A nanobody against a barstar family protein

The starting design is a nanobody (VHH) that sits across strands and loops of a barstar family protein from a Geminicoccaceae bacterium. Every structure described here is a model, and every effect on binding is computed rather than measured.

Target sequence: MSGWPRVARLDGRQRTKAAVMRKLRRDLRLPRHFGGNLDALFDSLTTDVGGPVRVSWHVTKGAAAGLGDDLAPLRRTMEEAAAERPDLEVAIRG

Starting nanobody: QVQLVESGGGLVQPGGSLRLSCAASGFTISNHLSSWVRQAPGEGFEWVSSIYPDGSTLDGDSAKGRFTTSRDDAKNTLYLQMSNLQPEDTGVYYCATLILFTPFDFRVSWGQGTQVTVSS

In silico complex, binder last:
């Protein structure tokens, strides 16, 4: 039922890169050409999604363990996208 | 009790104008990010415009050059001034407010919407 601004909520249930990407695509209603990779995520967050966007992510210990080496690049991609546009807010804890 | 109530919709001819209102109660509208969003028959939601607490606005492609979003803080009310309306602008127009308690604890409140019909 989330409306505008577009909001994505990530938590401990997303424990793989693929699960994170699926949650982001679903919550933000990313276009069908979204490829589920870091470049596609950056492009979608900076170019394809109009209007205010919020991503809130509570990275639990379980999610961090499951993501492993994928965690830092995912986090960095979203933070870099937020630096590109003031109407994108990214809040990550854990 | 948080409430948003849209009004001002109606039937208008192509090229016409309407001003939509969104009256907020139970909270101070100027403390939060608010948006106008519309839904055409059989379509998904389309973002129209947003206004931030500091009064700055962002407009979607459909709004640029034709629609102006504003806020009257004394009346706790948002406005959408629409001009040069076309049949493709037909739809239900909603205001929505992101009520942010913390960066991680927030809620979006929606109004019930107001119908805008632009007949050809």
């Amino acid at each position: 039922m989330s409306g505008w601004p577009r909001v994505a909520r990530l938590d401990g249930r997303q424990r793989t890169k693929a699960a994170v990407m699926r949650k982001l695509r679903r919550d933000l209603r990313l276009p069908r050409h979204f490829g589920g990779n870091l470049d596609a995520l950056f492009d979608s967050l900076t170019t394809d999604v109009g209007g205010p966007v919020r991503v809130s992510w509570h990275v639990t210990k379980g999610a961090a363990a499951g993501l492993g080496d994928d965690l830092a690049p995912l986090r960095r991609t979203m933070e870099e996208a937020a630096a590109e546009r003031p109407d994108l807010e990214v809040a990550i804890r854990g | 009790q948080v409430q948003l109530v849209e009004s001002g919709g109606g039937l208008v001819q192509p090229g016409g104008s309407l001003r939509l209102s969104c009256a907020a109660s139970g909270f101070t509208i100027s403390n939060h990010l608010s948006s106008w969003v519309r839904q055409a028959p059989g379509e998904g939601f389309e973002w129209v415009s947003s206004i931030y607490p500091d009064g700055s606005t962002l407009d979607g492609d459909s709004a640029k050059g034709r629609f102006t979003t504003s806020r009257d803080d004394a009346k706790n009310t948002l406005y959408l001034q629409m001009s040069n309306l076309q049949p493709e602008d037909t739809g239900v127009y909603y205001c929505a407010t992101l009520i942010l308690f913390t960066p991680f604890d927030f809620r979006v409140s929606w109004g019930q919407g107001t119908q805008v019909t632009v007949s050809s």

Residues are numbered sequentially along each chain, without an antibody numbering scheme. The binder's CDR3 lies against the target's strands. Its Leu100 packs on Arg54, Pro103 hydrogen bonds through its backbone to Arg54 and Ser56, and Phe104 covers Ala91, Ile92 and Arg93. Its Phe106 rests on Val7, Arg9, Arg54 and Ser56, with a backbone hydrogen bond to Arg9.

The target's loops meet the framework and the other CDRs. The binder's Val37 and Trp47 pack on the target's Trp4, with Trp47 also covering Gly50, Gly51 and Pro52. The binder's Leu33 and Ser50 touch Pro52, and its Leu58 meets Asp87. Each step makes swaps in the running best, which begins as this design.

1. What is the expected outcome of L100F with F104Y, relative to the running best? Binding is likely impaired, and neither swap is kept. In CDR3, Phe100 packs on the target's Arg54 as leucine did. Tyr104 keeps the target's Ala91 and Arg93 and adds a backbone hydrogen bond to Ser56, but loses Ile92. Its hydroxyl may suit this partly nonpolar patch poorly, though the extra bulk at 100 could also be responsible.

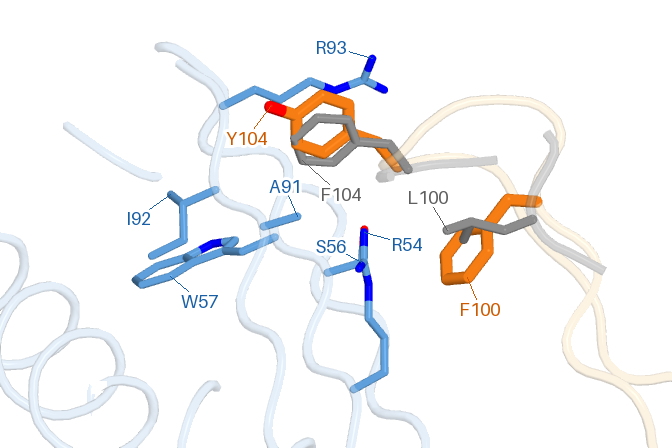
F104Y and L100F near the target's Arg54, Ser56, Ala91, Ile92 and Arg93, with old side chains gray, new ones orange and target residues blue. In every panel, a dashed line is a polar contact in that particular model; the discussion ignores those that don't recur across predictions.

2. True or false: Y52L with V108I strengthens binding. True, predicted binding improves, and both swaps are carried forward. In CDR2, Tyr52 only grazed the target's Pro52, Pro86 and Asp87, whereas Leu52 settles on Pro86. In CDR3, Val108 skimmed the target's Trp4, and the longer Ile108 packs on Pro5. The binder's Leu33 also gains Asp87, while Ser50 loosens from Pro52. Each swap puts an aliphatic side chain against a nonpolar proline ring, so either could account for the gain.

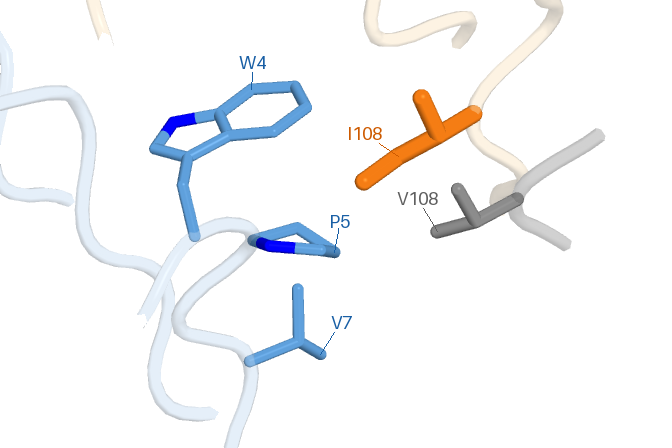
V108I with the target's Trp4, Pro5 and Val7.

3. Following L33Q and P103L, how does the binder compare with the running best? It is predicted to bind worse, so the pair is dropped. In CDR1, Gln33 keeps the target's Pro52 but gives up leucine's contact with Asp87. Leu103 retains the backbone hydrogen bond to the target's Arg54. A polar amide may be a poorer partner for Pro52, and removing the binder's proline may loosen CDR3.

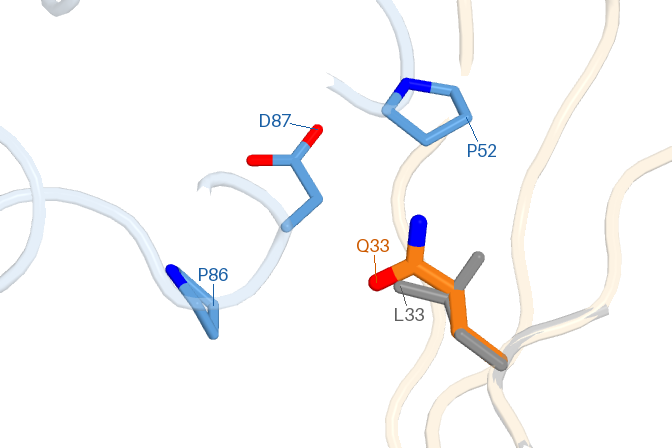
L33Q with the target's Pro52, Pro86 and Asp87.

4. How would F104Y with F106H change engagement with the target? It is predicted to weaken greatly, and both phenylalanines stay. Phe104 packed on the target's Ala91, Ile92 and Arg93, and Phe106 on Val7, Arg9 and Arg54. The variant has no reliable modelled placement, so its contacts are unknown. Both replacements are more polar, which plausibly undermines packing on the strands.

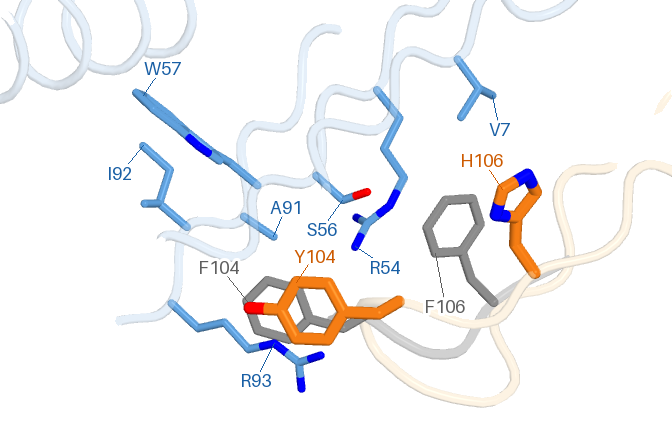
F104Y and F106H with the target's Val7, Arg54, Ala91, Ile92 and Arg93.

5. What outcome is expected from S50V with L52M? Binding is likely poorer, and the running best stands. In CDR2, Val50 packs on the target's Pro52, which serine only brushed, and Met52 keeps Pro86. The binder's Ser35 gains a hydrogen bond to Trp4 and Phe104 gains Ser56, but Trp47 loses Pro52. Valine may crowd out its framework neighbour, or flexible methionine may fit less snugly than leucine.

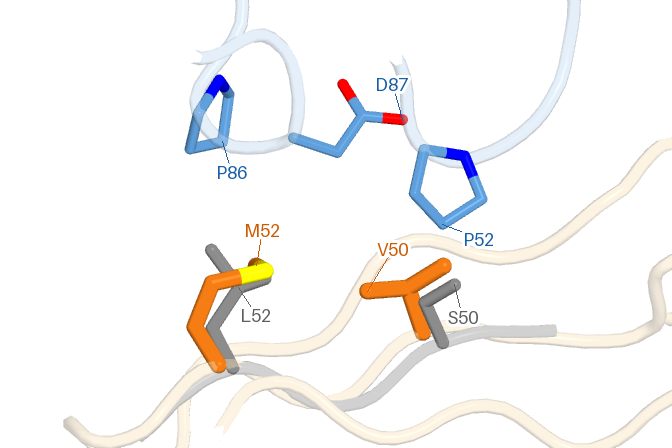
L52M and S50V with the target's Pro52, Pro86 and Asp87.

6. True or false: F104M with F106I strengthens binding. False; predicted binding gets much weaker, and the swaps are discarded. The model cannot place this variant with confidence. Both new side chains are hydrophobic, so that property alone seems insufficient. Flat rings probably suit the target's strands better, since they can lie along the side chains of Arg54 and Arg93.

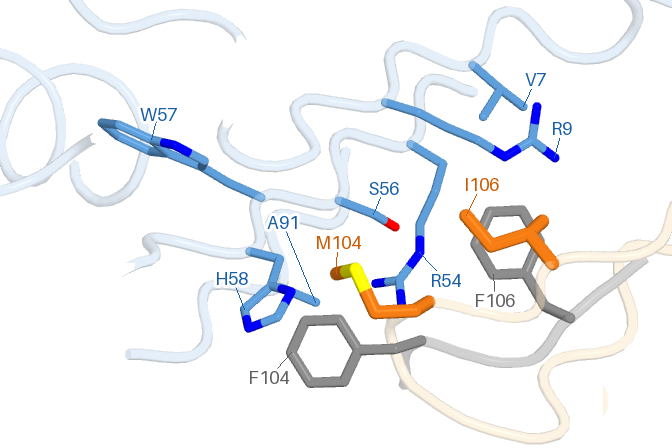
F104M and F106I with the target's Val7, Arg9, Arg54, Ser56 and Ala91.

7. After S50R and L98M, how does the binder compare with the running best? It is expected to bind far worse, and neither is kept. Ser50 sat lightly against the target's Pro52, while Leu98 in CDR3 packed on Arg54. No dependable pose shows what replaces those contacts. A long, charged arginine may not fit where serine did, though methionine's part is unresolved.

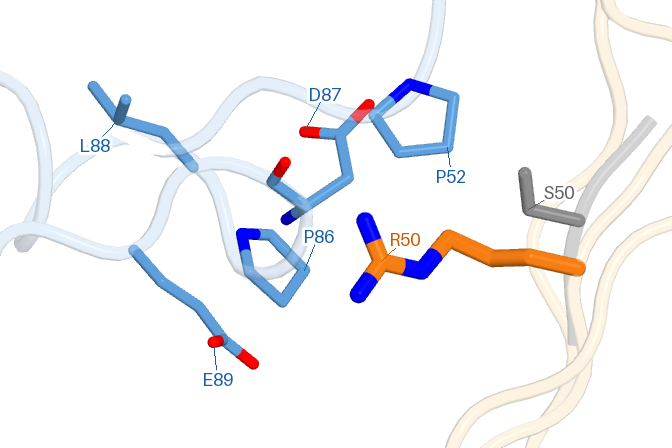
S50R with the target's Pro52, Pro86, Asp87 and Glu89.

8. How would S50L with P103E change engagement? It weakens sharply in the prediction, and the pair is set aside. The binding pose becomes uncertain, so there is no evidence that Glu103 pairs with the target's Arg54, which Pro103 held through its backbone. Crowding by Leu50 near the target's Pro52 and the loss of proline's rigidity are both possible causes.

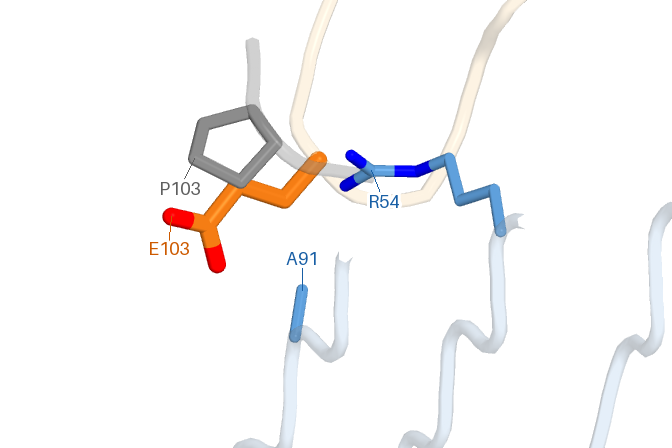
P103E with the target's Arg54 and Ala91.

9. What is the expected outcome of S50M with L100W? Binding is likely much impaired, so the running best is unchanged. Ser50 and Leu100 only grazed the target's Pro52 and Arg54, respectively, and the enlarged variant finds no convincing pose. A light contact need not mean there is room to fill. Every larger residue tried at 50 has fared worse, though always alongside another swap.

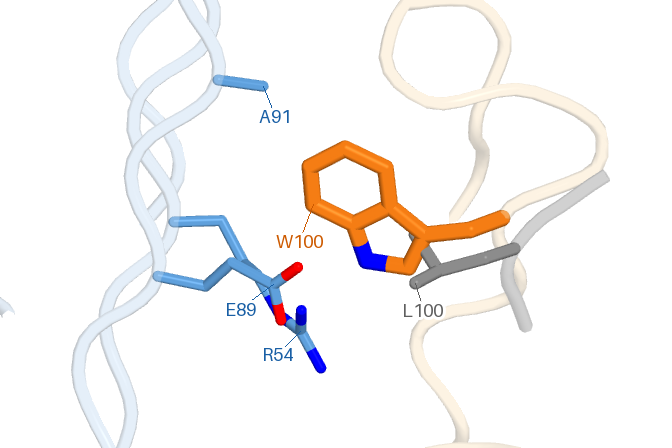
L100W with the target's Arg54, Glu89 and Ala91.

10. True or false: L58A with F104S strengthens binding. False; modelled binding is far weaker, and both are dropped. The swaps remove the CDR2 leucine that packed on the target's Asp87 and the ring that covered Ala91, Ile92 and Arg93. The resulting pose is too uncertain to read, but such small side chains presumably leave both patches poorly covered.

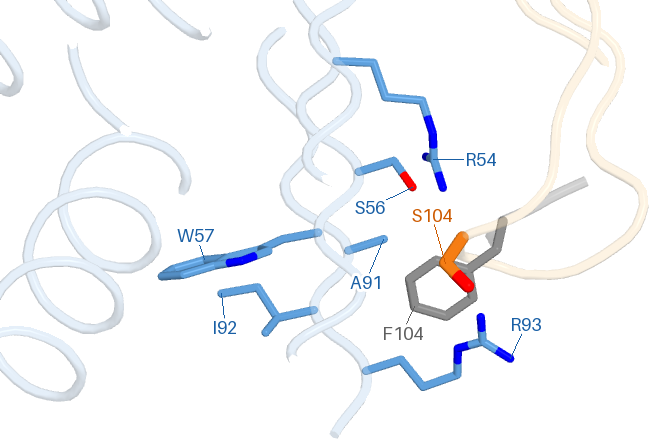
F104S with the target's Ser56, Ala91, Ile92 and Arg93.

11. Following S35Y and L98I, how does the binder compare with the running best? It is predicted to bind better, and both swaps are carried forward. In CDR1, Ser35 packed only on the target's Trp4. Tyr35 covers Trp4, Pro5 and Pro52 and hydrogen bonds to the Trp4 backbone. Ile98 keeps the target's Arg54 and adds Pro5, while the binder's Ala96 loses Trp4. An aromatic ring and a branched hydrocarbon both suit these proline-bearing loops, so the credit cannot be divided.

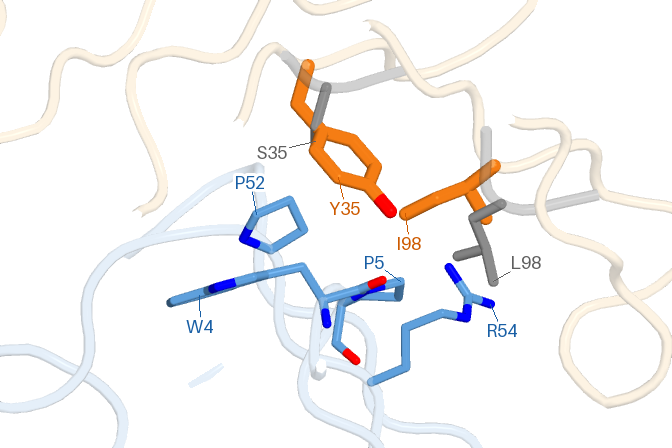
S35Y and L98I with the target's Trp4, Pro5, Pro52 and Arg54.

12. How would L52Q with I98L change engagement? It is expected to weaken greatly, and neither is kept. Polar Gln52 makes only glancing contact with the target's Pro86. Leu98 loses Pro5 and scarcely reaches Arg54, and the binder's Leu33 loses Asp87. New contacts from the binder's Phe106 to Arg9 and from Trp110 to the Trp4 backbone do not compensate. Close nonpolar packing at 52, 98 or both appears to matter.

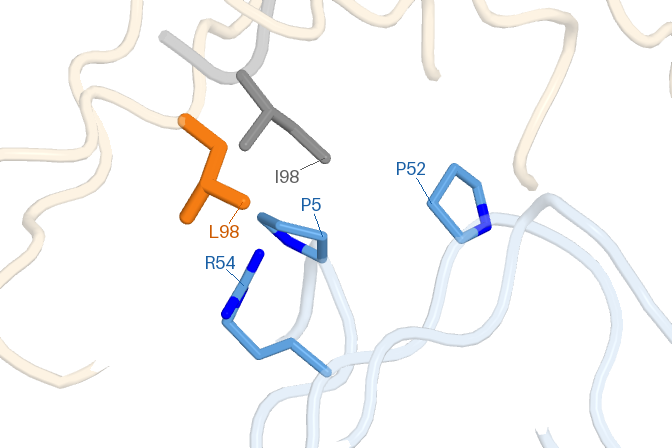
I98L with the target's Pro5, Pro52 and Arg54.

13. What outcome is expected from L100Y with F104V? Binding is likely impaired, and the pair is dropped. Tyr100 packs on the target's Arg54 and hydrogen bonds to it, but the binder's Pro103 loses its own bond to that arginine. Val104 holds Ala91 and Arg93 without reaching Ser56 or Ile92. One hydrogen bond is thus traded for another while coverage of the strands shrinks, which may explain the decline.

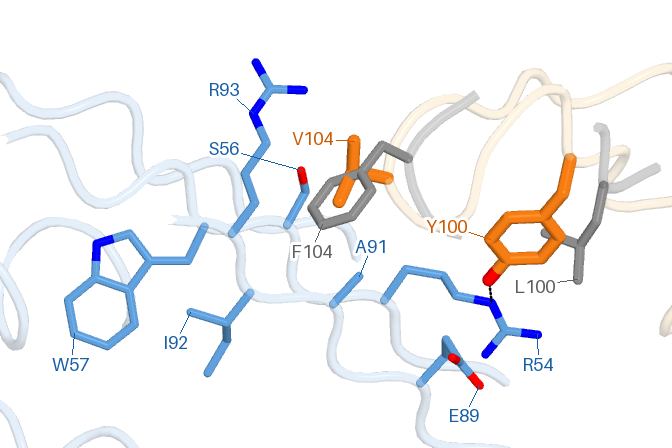
F104V and L100Y with the target's Arg54, Ser56, Ala91, Ile92 and Arg93.

14. True or false: L58A with P103Y strengthens binding. False; predicted binding gets weaker, and the running best stays. Ala58 is too short to do more than brush the target's Asp87. Tyr103 keeps the backbone hydrogen bond to Arg54, yet the binder's Ile98 loses Arg54 and Phe104 loses Ile92. Replacing proline may shift CDR3 enough to disturb those residues.

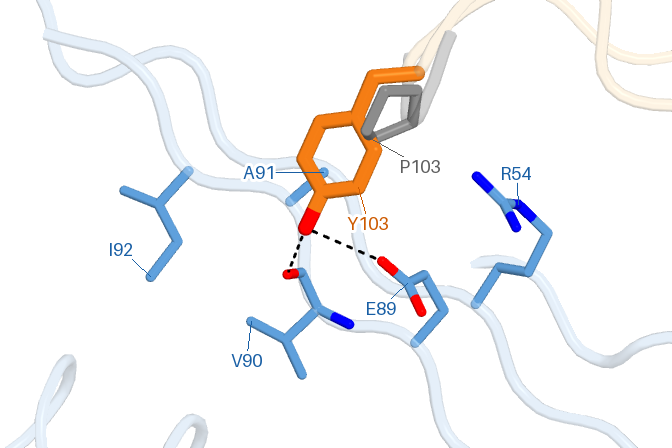
P103Y with the target's Arg54, Glu89, Ala91 and Ile92.

15. After I98N and P103F, how does the binder compare with the running best? It is expected to bind worse, so neither is carried forward. Polar Asn98 abandons the target's Pro5 and Arg54, only skimming Pro52 and Glu89. Phe103 keeps the backbone bond to Arg54 and spreads over Ala91, Ile92 and Arg93, while the binder's Phe104 trades Ile92 for Trp57. The new ring seems to compete for a patch that was already occupied.

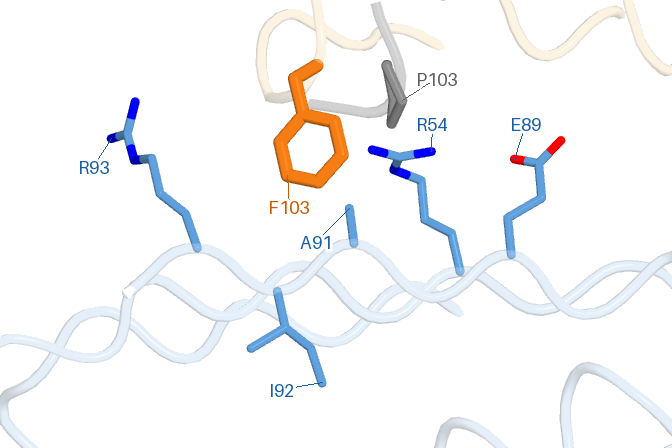
P103F with the target's Arg54, Ala91, Ile92 and Arg93.

16. How would Y35T with L100A change engagement? Predicted engagement is about the same, and the running best is retained. Thr35 packs only on the target's Pro52, giving up Pro5 and Trp4, hydrogen bond included. Ala100 grazes Arg54 as leucine did. The binder's Phe106 gains Arg9, while Pro103 loses its bond to Arg54. The contacts do not explain the tie: tyrosine may be dispensable, or a smaller residue at 100 may offset its loss.

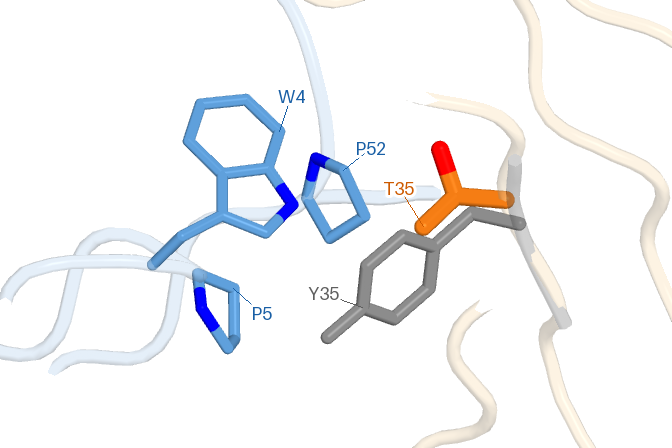
Y35T with the target's Trp4, Pro5 and Pro52.

17. What is the expected outcome of L33V with Y35S? Binding is likely impaired, and both are dropped. The shorter Val33 keeps the target's Pro52 but loses Asp87, and Ser35 retains only packing on Trp4. The binder's Ala96 and Ile108 gain Trp4 and Phe106 gains Arg9, but Ile98 loses both Pro5 and Arg54. Shrinking these CDR1 residues together may leave CDR3 less well supported.

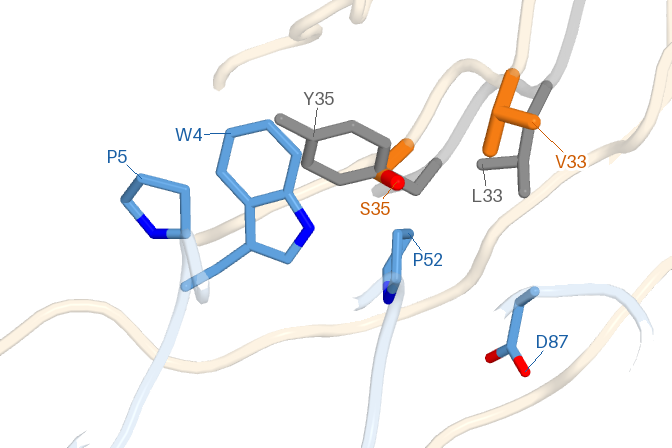
Y35S and L33V with the target's Trp4, Pro5, Pro52 and Asp87.

18. True or false: L33I with F104Y strengthens binding. False; computed binding is far weaker, and neither is kept. Ile33 leaves the target's Pro52 and Asp87 for Glu89. Tyr104 keeps Ala91, Ile92 and Arg93 but loses Ser56. The binder's Phe45 also loses the target's Ser2, while Phe106 gains Arg9. Branching near the backbone may misdirect residue 33, although tyrosine at 104 has accompanied a decline each time too.

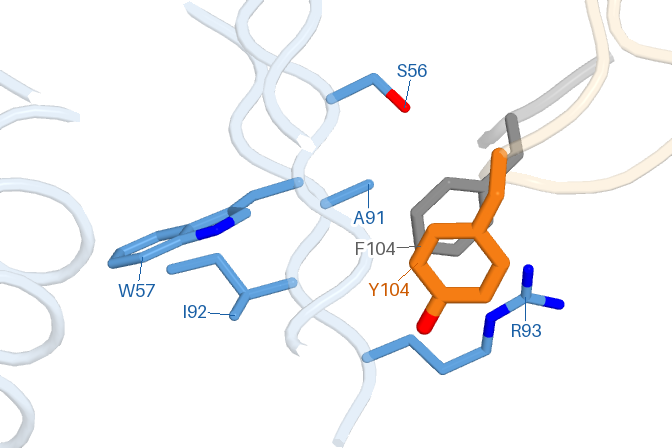
F104Y with the target's Ser56, Ala91, Ile92 and Arg93.

19. Following H32Y and L100V, how does the binder compare with the running best? It is predicted to bind better, and both swaps are kept. Neither histidine nor tyrosine at 32 in CDR1 makes lasting contact with the target, and Val100 grazes the target's Arg54 just as leucine did. The contacts leave this gain unexplained, though an effect on the binder's own loop shapes is possible.

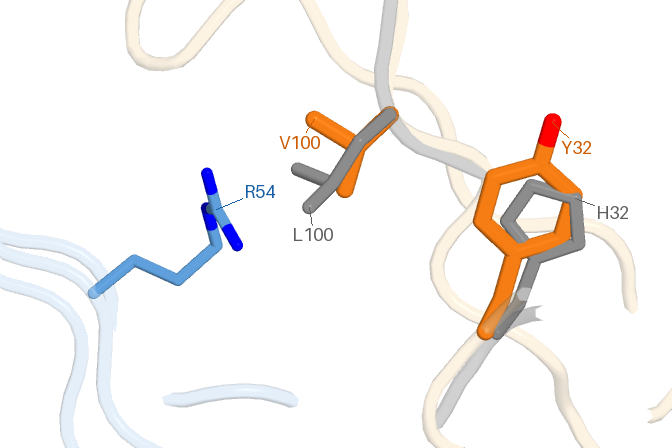
L100V and H32Y with the target's Arg54.

The design from step 19 is the best overall. It carries H32Y, S35Y, Y52L, L98I, L100V and V108I, has a confidently modelled interface, and is predicted to bind far better than the starting nanobody.

Final nanobody: QVQLVESGGGLVQPGGSLRLSCAASGFTISNYLSYWVRQAPGEGFEWVSSILPDGSTLDGDSAKGRFTTSRDDAKNTLYLQMSNLQPEDTGVYYCATIIVFTPFDFRISWGQGTQVTVSS

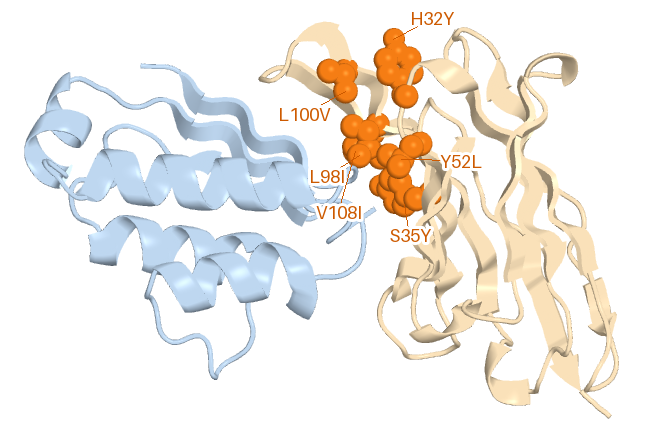
The whole final complex, with the target pale blue, the binder pale orange and the side chains that differ from the start as orange spheres.

On the target's strands, the predictions favor phenylalanine at binder position 104, over Ser56, Ala91, Ile92 and Arg93, and at 106, over Val7 and Arg54. They also favor proline at 103, whose backbone bonds to Arg54. Other residues can make that bond, so proline's value may lie in shaping the loop.

On the target's loops, they favor well-fitted, mostly nonpolar side chains. These are the binder's Leu33 on Pro52 and Asp87, Leu52 on Pro86, Leu58 on Asp87, and Ile98 and Ile108 on Pro5. The target's Trp4 is covered by the binder's Val37, Trp47 and Tyr35, though threonine at 35 does about as well when paired with Ala100. The framework contacts, including Trp110 on the target's Met1, go untested.

The predictions disfavor enlarging the binder's Ser50, placing an aromatic ring at 100, putting polar amides at 33, 52 or 98, and replacing Pro103 or either phenylalanine, even with tyrosine at 104. Because every step changes two residues, these preferences are inferred from pairs of swaps.